# Reading an antibody interface with an LtfC/p132/Gp6 beta-sandwich protein

The target is an LtfC/p132/Gp6 beta-sandwich domain-containing protein from Nocardiaceae, or possibly one domain of it: MKSYGLGWSPHRNHINLYTGADWILERTNPDGIFPPGTSIEIKWENGQTWPGSIDGDTVSWRVESATVALVPDQTEFTIWVRYPNAETSTTDDYPWIIGAARYQK

The starting binder is an antibody Fv with a heavy and a light chain: VH: QVQLVQSGAEVKKPGSSVKVSCKASGYTSPVDGDSWVRQAPGQGLEYLGYIYPVIGYTNYNEKFKGRVTITADKSTSTAYMELSSLRSEDTAVYYCARSFIYGDDEESGQVWGQGTMVTVSS VL: DVVMTQSPLSLPVTLGQPASISCRSSQSLLRSIGSNSLNWFQQRPGQSPRRLIYKASNRVSGVPDRFSGSGSGTDFTLKISRVEAEDVGVYYCMQTFQNPLTFGQGTKLEIK

Co-folded model of the target and the binder:
């Protein structure tokens, strides 16, 4: 279902976690290289932040199990995409994905 | 599913310019980009450049830098490629392609427009 | 520019038989995370290209499992385990490791 509202509407999903497991994800940009200075990060409502590693056309995460454990089930998150804005010396920030942690067995 | 519809075929004289449009039927995420590729008759694919429509960032193949301009209009979900100082060797089908990184368990996708034939002849 | 070289450029195949297309890059396409920035495209006669494989070996959703990709670094292969009539067309490898993005020359697959 598309979100109806003002401004940019992020996708809705879950981040699937497993007790005791690392969390590993990668996504490849089919158009090639991400714009210079792009950052992508997962911000959890409990204050945790999982920054993504960008290498050319790929963003990736390797989050160790001890760090994963700091995020309880059902904790809400936003995945932010931040682009440099030279005119403001800040970033243009877009919520890409929102949702909650979902622990798997 | 996003669909891309390109503007119609064009016949141009050498030295003129052409502007090809590419309209998307869906919304664009901040990580989506539009690529432009051409194919001369009987030839392979050649990359021109891309744009990230949300932020307006572009990157051009240096072979065409100075002659190609790629823009986007977010309000109409339309990307444009303009090629100036046309030559007979610019005769080709011009494609746009939109790529997206999905926010679910699917990783990414890409959709191509139908192509726009540009013929440059005196 | 990264030069992408395909072999063979013309590939006549008997219906139902396997086909294999090679792609070599002038430099490594291997990312630090261990993935390869290499794609395979199919262009059927009179149609726009479509992506078949990304990250060298990952099938795009909806692509038949008879298509598979393999290889790493500079040497990559697209295989079709059992060629069907609908597979006729031109196949391209393409790198997204660095700008400008570049394609191989194409391999024309034909049914004998």
């Amino acid at each position: 279902m598309k979100s109806y509202g003002l401004g940019w509407s992020p996708h809705r999903n879950h981040i699937n976690l497993y007790t005791g497991a690392d969390w590993i994800l990668e996504r490849t940009n089919p158009d090639g290289i991400f714009p210079p200075g792009t950052s992508i990060e997962i911000k959890w409502e409990n204050g945790q932040t999982w920054p993504g590693s960008i290498d050319g056309d790929t963003v990736s995460w390797r989050v160790e199990s001890a760090t994963v454990a700091l995020v309880p089930d059902q904790t809400e998150f936003t995945i932010w995409v931040r682009y440099p804005n030279a005119e403001t010396s800040t970033t243009d920030d877009y919520p890409w994905i929102i949702g909650a942690a979902r622990y798997q067995k | 599913q996003v669909q891309l519809v390109q503007s119609g075929a064009e016949v141009k004289k050498p030295g003129s310019s052409v502007k090809v449009s590419c309209k998307a039927s869906g919304y664009t995420s901040p990580v989506d980009g539009d690529s432009w590729v051409r194919q001369a008759p009987g030839q392979g694919l050649e990359y021109l450049g891309y744009i990230y429509p949300v932020i307006g960032y572009t990157n051009y193949n240096e072979k065409f830098k100075g002659r190609v301009t790629i823009t986007a209009d977010k309000s109409t979900s339309t990307a444009y490629m303009e090629l100036s100082s046309l030559r007979s060797e610019d005769t080709a089908v011009y494609y746009c392609a939109r790529s997206f990184i999905y926010g679910d368990d699917e990783e990414s996708g890409q959709v191509w427009g139908q192509g726009t034939m540009v013929t440059v002849s005196s | 520019d990264v030069v992408m070289t395909q072999s063979p450029l013309s590939l006549p195949v008997t219906l139902g038989q396997p086909a294999s297309i090679s792609c070599r890059s002038s430099q490594s396409l291997l990312r630090s995370i261990g993935s390869n920035s290499l794609n395979w495209f199919q262009q059927r006669p009179g149609q726009s290209p479509r992506r078949l494989i990304y990250k060298a070996s990952n099938r795009v959703s909806g692509v038949p499992d008879r298509f598979s990709g393999s290889g790493s670094g500079t040497d990559f292969t697209l295989k079709i385990s059992r060629v069907e009539a609908e597979d006729v067309g031109v196949y391209y490898c393409m790198q997204t490791f660095q700008n400008p993005l570049t394609f191989g020359q194409g391999t024309k697959l034909e049914i004998k």

The site includes a target loop running from N29 to P36, neighbouring strands bearing W23, L25, V81, Y83 and W96, and the acidic residues E26, D55 and D57. Binder residues are labelled heavy or light, and all others belong to the target. Numbering is sequential along each chain and follows no antibody scheme.

Nothing here is measured in a laboratory; structures and binding effects alike are computational predictions. Each round mutates the parent, meaning the best design so far.

## Heavy CDR3 and CDR2

Q: May I ask whether heavy I101→Y loosens the binder's hold on the target?

A: No, the predicted hold is about the same, and the parent stays. Isoleucine rests against target R27, N29, F34 and W96, whereas tyrosine keeps only W96. Heavy S108 also leaves target P30, while the backbone of heavy T28 gains a hydrogen bond to target H11, which may offset the losses.

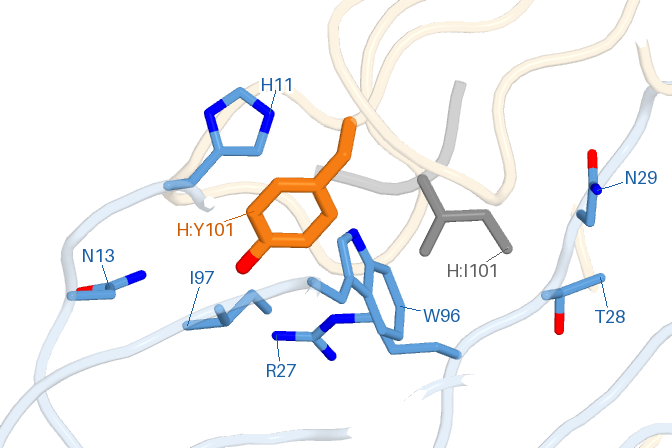
Heavy I101→Y is shown near target R27, N29 and W96, with the old side chain gray, the new one orange and target residues blue. In every panel, a dashed line is a polar contact in that particular model; the text goes by what most predictions agree on, which may be fewer bonds.

Q: Does heavy E106→D leave the binder binding better or worse than the parent?

A: Neither; computed binding looks about equal, so the parent is kept. Both acids only graze target R27, which suggests that shortening the side chain sacrifices little. Heavy I101 picks up contact with target P30 without evident benefit.

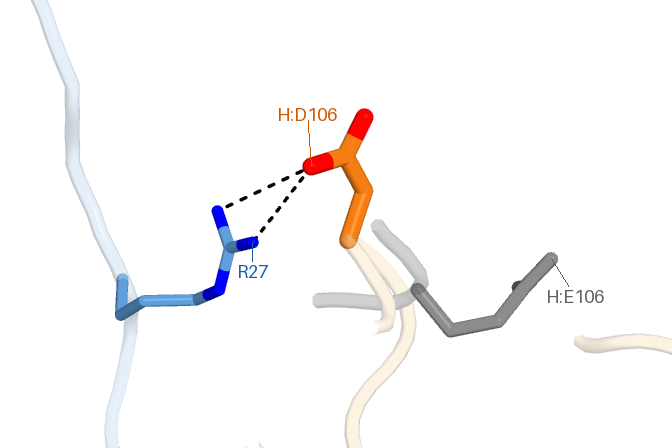
Heavy E106→D is shown with target R27.

Q: Does the heavy Y57→W variant gain or lose affinity?

A: Neither; modelled affinity is roughly conserved, and tyrosine stays. Either ring lies against target P35 and P36, and heavy Y52 adds a hydrogen bond to the backbone of target I33. Aromatic faces pair well with proline rings, and tyrosine appears large enough for the job.

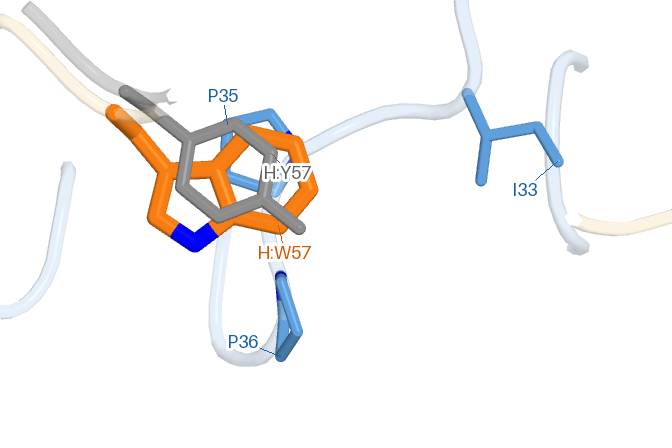
Heavy Y57→W is shown with target I33, P35 and P36.

## Light CDR1 and the middle of heavy CDR3

Q: Is light S37→R predicted to strengthen or weaken binding?

A: It is predicted to weaken it, and is dropped. Serine hydrogen-bonds to target D57. Arginine makes a salt bridge there and a hydrogen bond to T28, and new bonds form elsewhere to target E26 and R27. However, light S32 loses its bonds to target D55, and heavy I101 leaves target F34. The long side chain may disturb the surrounding fit despite its suitable charge.

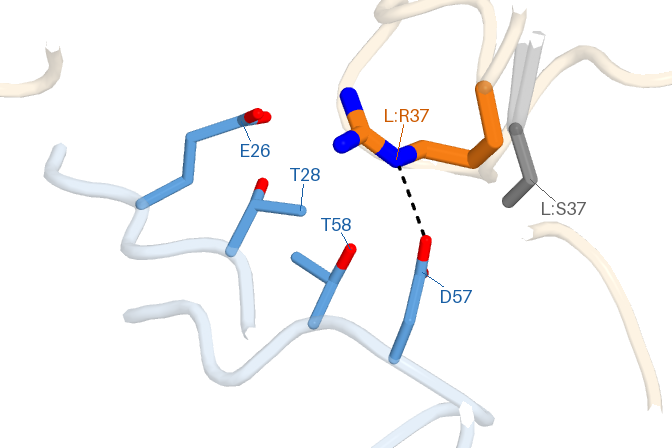
Light S37→R is shown with target E26, T28, D57 and T58.

Q: Could you help me check whether heavy D104→E makes a better binder than the parent?

A: No, they are predicted to be on par, so aspartate remains. Both residues bond through their backbone to target R27. The longer glutamate also touches W23 and L25 and hydrogen-bonds to W23 and the N16 backbone. These added contacts do not explain the unchanged outcome.

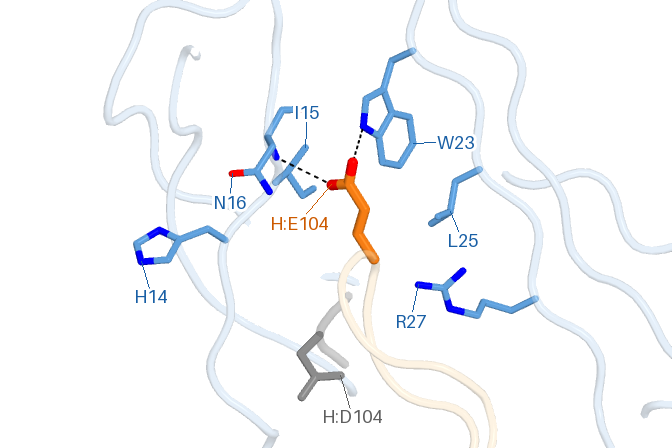
Heavy D104→E is shown near target N16, W23, L25 and R27, with the old binder overlaid on the new pose.

Q: If you don't mind my asking, does light S32→G reduce the hold on the target?

A: No, the computed hold is essentially unaffected, and the parent stands. Glycine gives up serine's side-chain hydrogen bond to target D55 but keeps the backbone one, while light I33 gains contact with target T58. The hydroxyl seems dispensable.

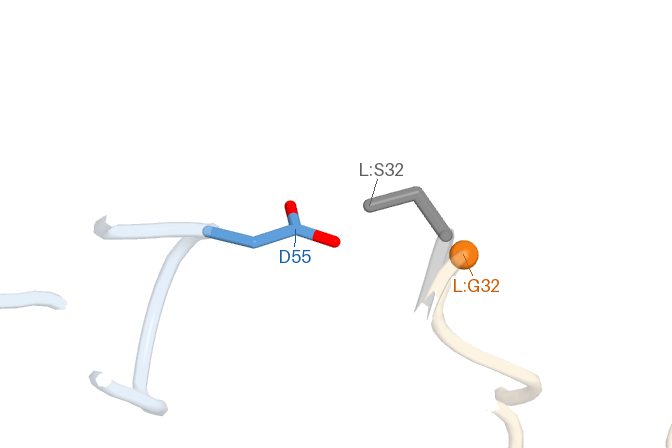
Light S32→G is shown with target D55.

## The heavy loops and the target's strands

Q: Tell me, does heavy V31→L leave binding better or worse?

A: Better, by prediction, and this variant becomes the parent. Valine touches target V81 and W96. Leucine keeps both and extends to F34 and I40, so its extra carbon probably fills this hydrophobic patch more completely. The heavy T28 backbone also gains a hydrogen bond to target H11.

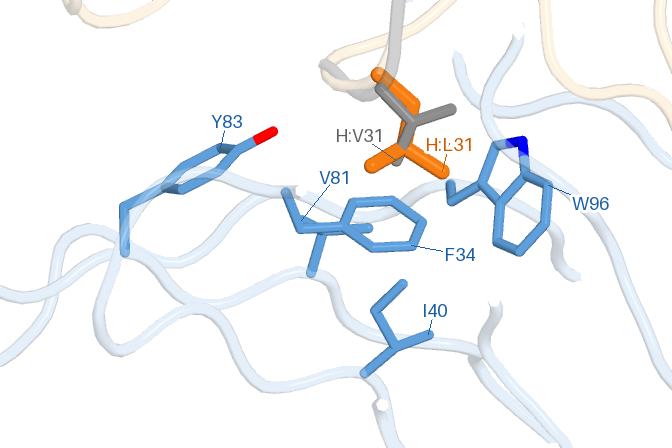
Heavy V31→L is shown among target F34, I40, V81, Y83 and W96.

Q: Does heavy Y57→V gain or lose affinity relative to this parent?

A: It loses predicted affinity and is set aside. Tyrosine covers target P35 and P36, while valine touches P35 and Y83 but misses P36. Since tryptophan is tolerated here, the position likely benefits from a broad ring spanning both prolines.

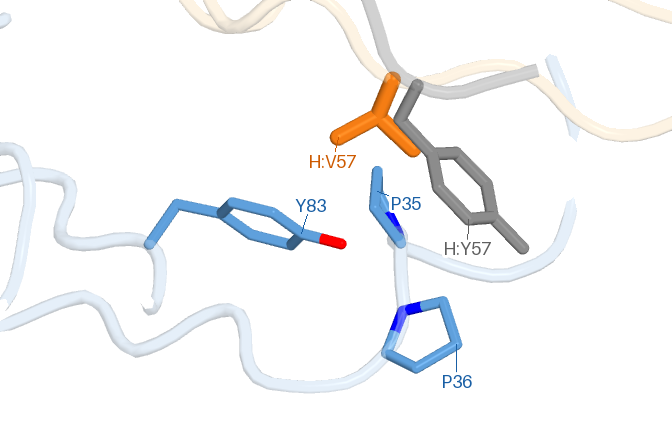
Heavy Y57→V is shown with target P35, P36 and Y83.

Q: Is heavy G103→F expected to strengthen or weaken binding?

A: It is expected to strengthen it, and is carried forward. In the parent, glycine only brushes target N13 and R27. Phenylalanine settles among I15, W23, L25, I79, W96 and I97, and its backbone hydrogen-bonds to N13. The ring plausibly buries a nonpolar surface that glycine, having no side chain, leaves uncovered.

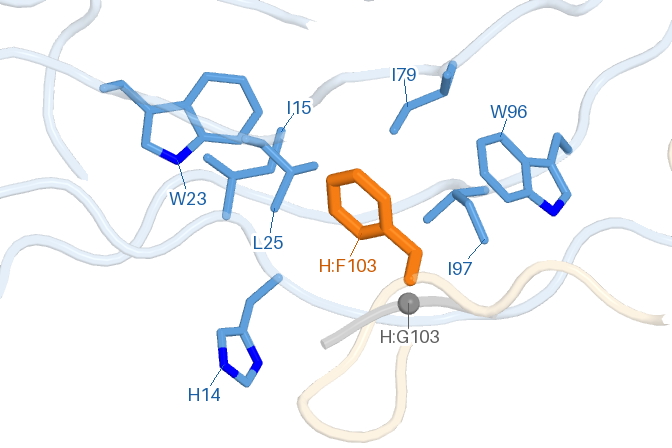
Heavy G103→F is shown among target I15, W23, L25, I79, W96 and I97.

## Around target P30 and D31

Q: I would be grateful for a check: is heavy G33→S + heavy Q110→L a better binder than the parent?

A: Yes, it is modelled as the better binder and becomes the parent. The old glycine scarcely reaches target D31, and the old glutamine scarcely reaches P30. Now serine hydrogen-bonds to N29, leucine lies against P30 and D31, and heavy Y50 and Y52 gain contact with target I33.

Some hydrogen bonds are lost: heavy S99 to target D31, heavy F103 to target N13, and heavy D104 to target R27. A closer fit around the loop may outweigh them, but neither mutation is tested alone, so neither can take the credit.

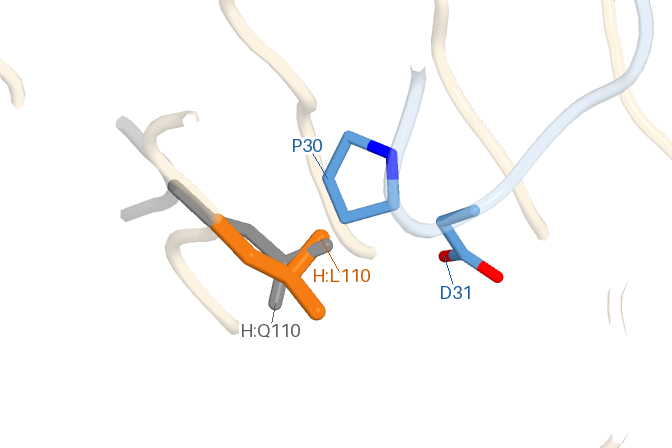
Heavy Q110→L is shown with target P30 and D31.

Q: Might I ask whether heavy A97→K reduces the binder's hold?

A: No, the predicted hold hardly moves, and alanine stays. Alanine has little contact with target D31, while lysine reaches it and forms a salt bridge. Meanwhile heavy E106 comes close to the like-charged target E26. That repulsion, or the cost of stripping water from lysine, may cancel the gain.

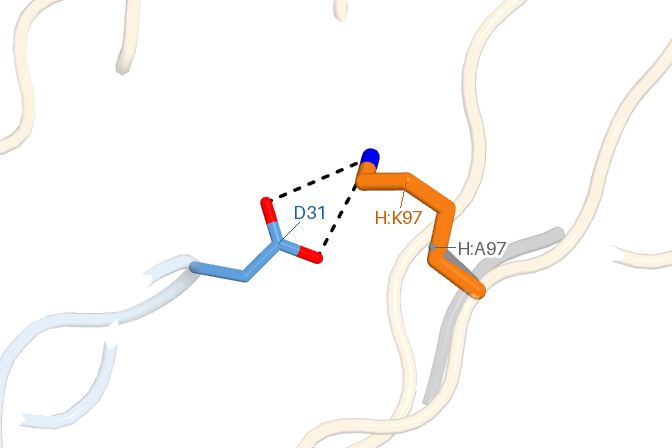
Heavy A97→K is shown with target D31.

Q: Is binding better or worse with light L101→F?

A: Neither; it is computed to be about equal, so leucine is retained. Leucine already touches target D31 and I33, and phenylalanine adds G32. Heavy Y52 gains a bond to the target I33 backbone, while light T96 loses its packing against target D57. The extra bulk seems tolerated but unnecessary.

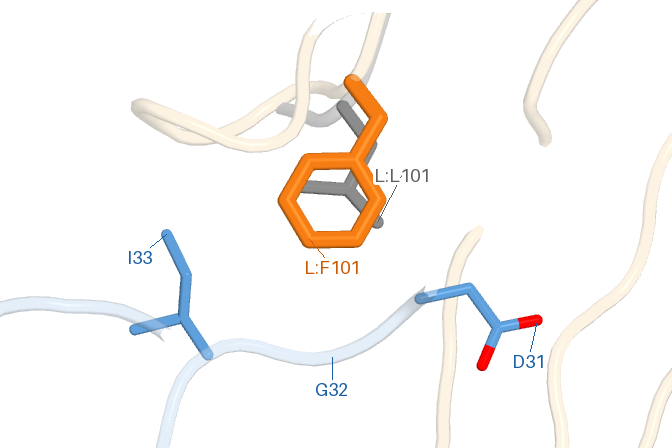
Light L101→F is shown with target D31, G32 and I33.

Q: Can you explain whether heavy A97→G gains or loses affinity?

A: Neither; predicted affinity is about the same, and the parent is unchanged. Glycine, like alanine, only skims target D31, and light R51 gains contact with target P30. With glycine, alanine and lysine all comparable, this position probably contributes little.

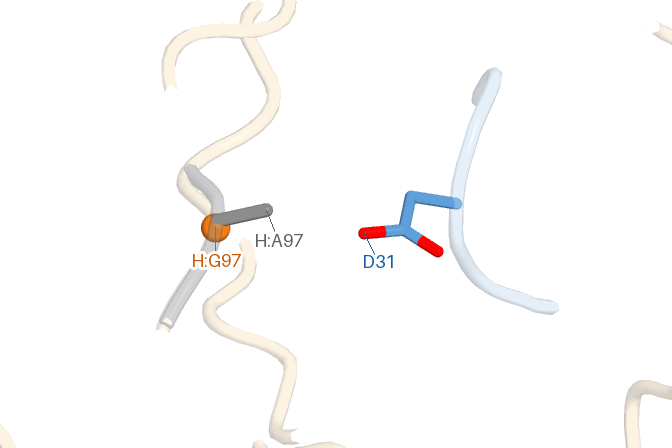
Heavy A97→G is shown with target D31.

Q: Is heavy S99→D predicted to strengthen or weaken binding?

A: It is predicted to weaken it greatly, and is discarded. Serine hydrogen-bonds to target N29 and touches P30. Aspartate loses that bond and sits against P30 and D31. Heavy S33 also loses its bond to N29, and heavy V54 and F103 each give up some packing. Placing a negative charge beside D31 while disrupting the bonds to N29 is the likely cause.

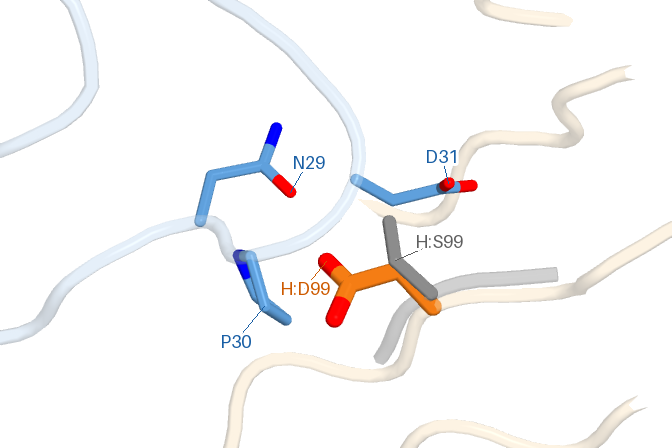
Heavy S99→D is shown with target N29, P30 and D31.

Q: Would you kindly check whether heavy S108→I is a better binder than the parent?

A: No, it is predicted to be a poorer one, so serine stays. Serine hydrogen-bonds to the backbone of target T28 and rests against P30, whereas isoleucine makes no lasting target contact. Heavy S33 and S99 gain bonds to target D31, but heavy V54, I101 and F103 lose some packing. The spot appears to suit a small polar side chain more than a branched hydrophobic one.

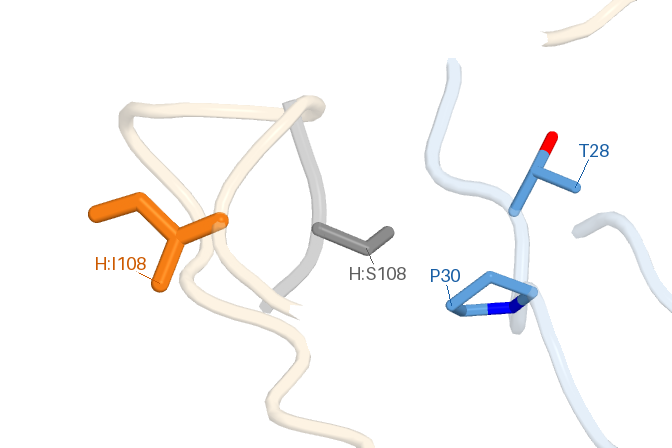
Heavy S108→I is shown with target T28 and P30.

## The whole interface

The best design overall carries heavy V31→L + G33→S + G103→F + Q110→L. It is predicted to bind far better than the start, and its interface is modelled with confidence.

Its sequence is: VH: QVQLVQSGAEVKKPGSSVKVSCKASGYTSPLDSDSWVRQAPGQGLEYLGYIYPVIGYTNYNEKFKGRVTITADKSTSTAYMELSSLRSEDTAVYYCARSFIYFDDEESGLVWGQGTMVTVSS VL: DVVMTQSPLSLPVTLGQPASISCRSSQSLLRSIGSNSLNWFQQRPGQSPRRLIYKASNRVSGVPDRFSGSGSGTDFTLKISRVEAEDVGVYYCMQTFQNPLTFGQGTKLEIK

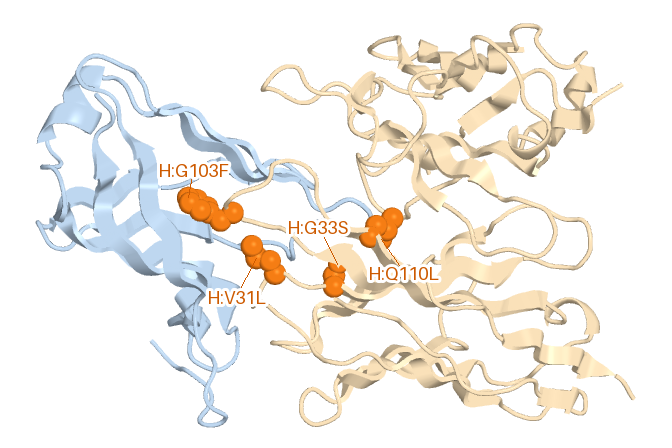
The final complex is shown with the target pale blue, the binder pale orange and the side chains that differ from the start as orange spheres.

The predictions favor hydrophobic side chains large enough to reach the target's nonpolar patches: leucine at heavy 31 against F34, I40, V81 and W96, and phenylalanine at heavy 103 in the cluster around W23, L25 and I79. At heavy 57, they favor an aromatic ring over target P35 and P36.

Along target T28 to D31, they favor small hydrogen-bonding serines at heavy 99 and 108, together with the jointly tested heavy S33 and L110. On the acidic side, light R31, S37 and K55 supply salt bridges or hydrogen bonds to target D55, D57 and E26, though of these only light S37 is varied.

They argue against aspartate at heavy 99 beside target D31, bulky replacements for serine at heavy 108 or light 37, and trading the heavy 57 ring for valine. An added salt bridge or hydrogen bond is not by itself a reason to expect tighter binding, so weigh it against what its neighbours lose.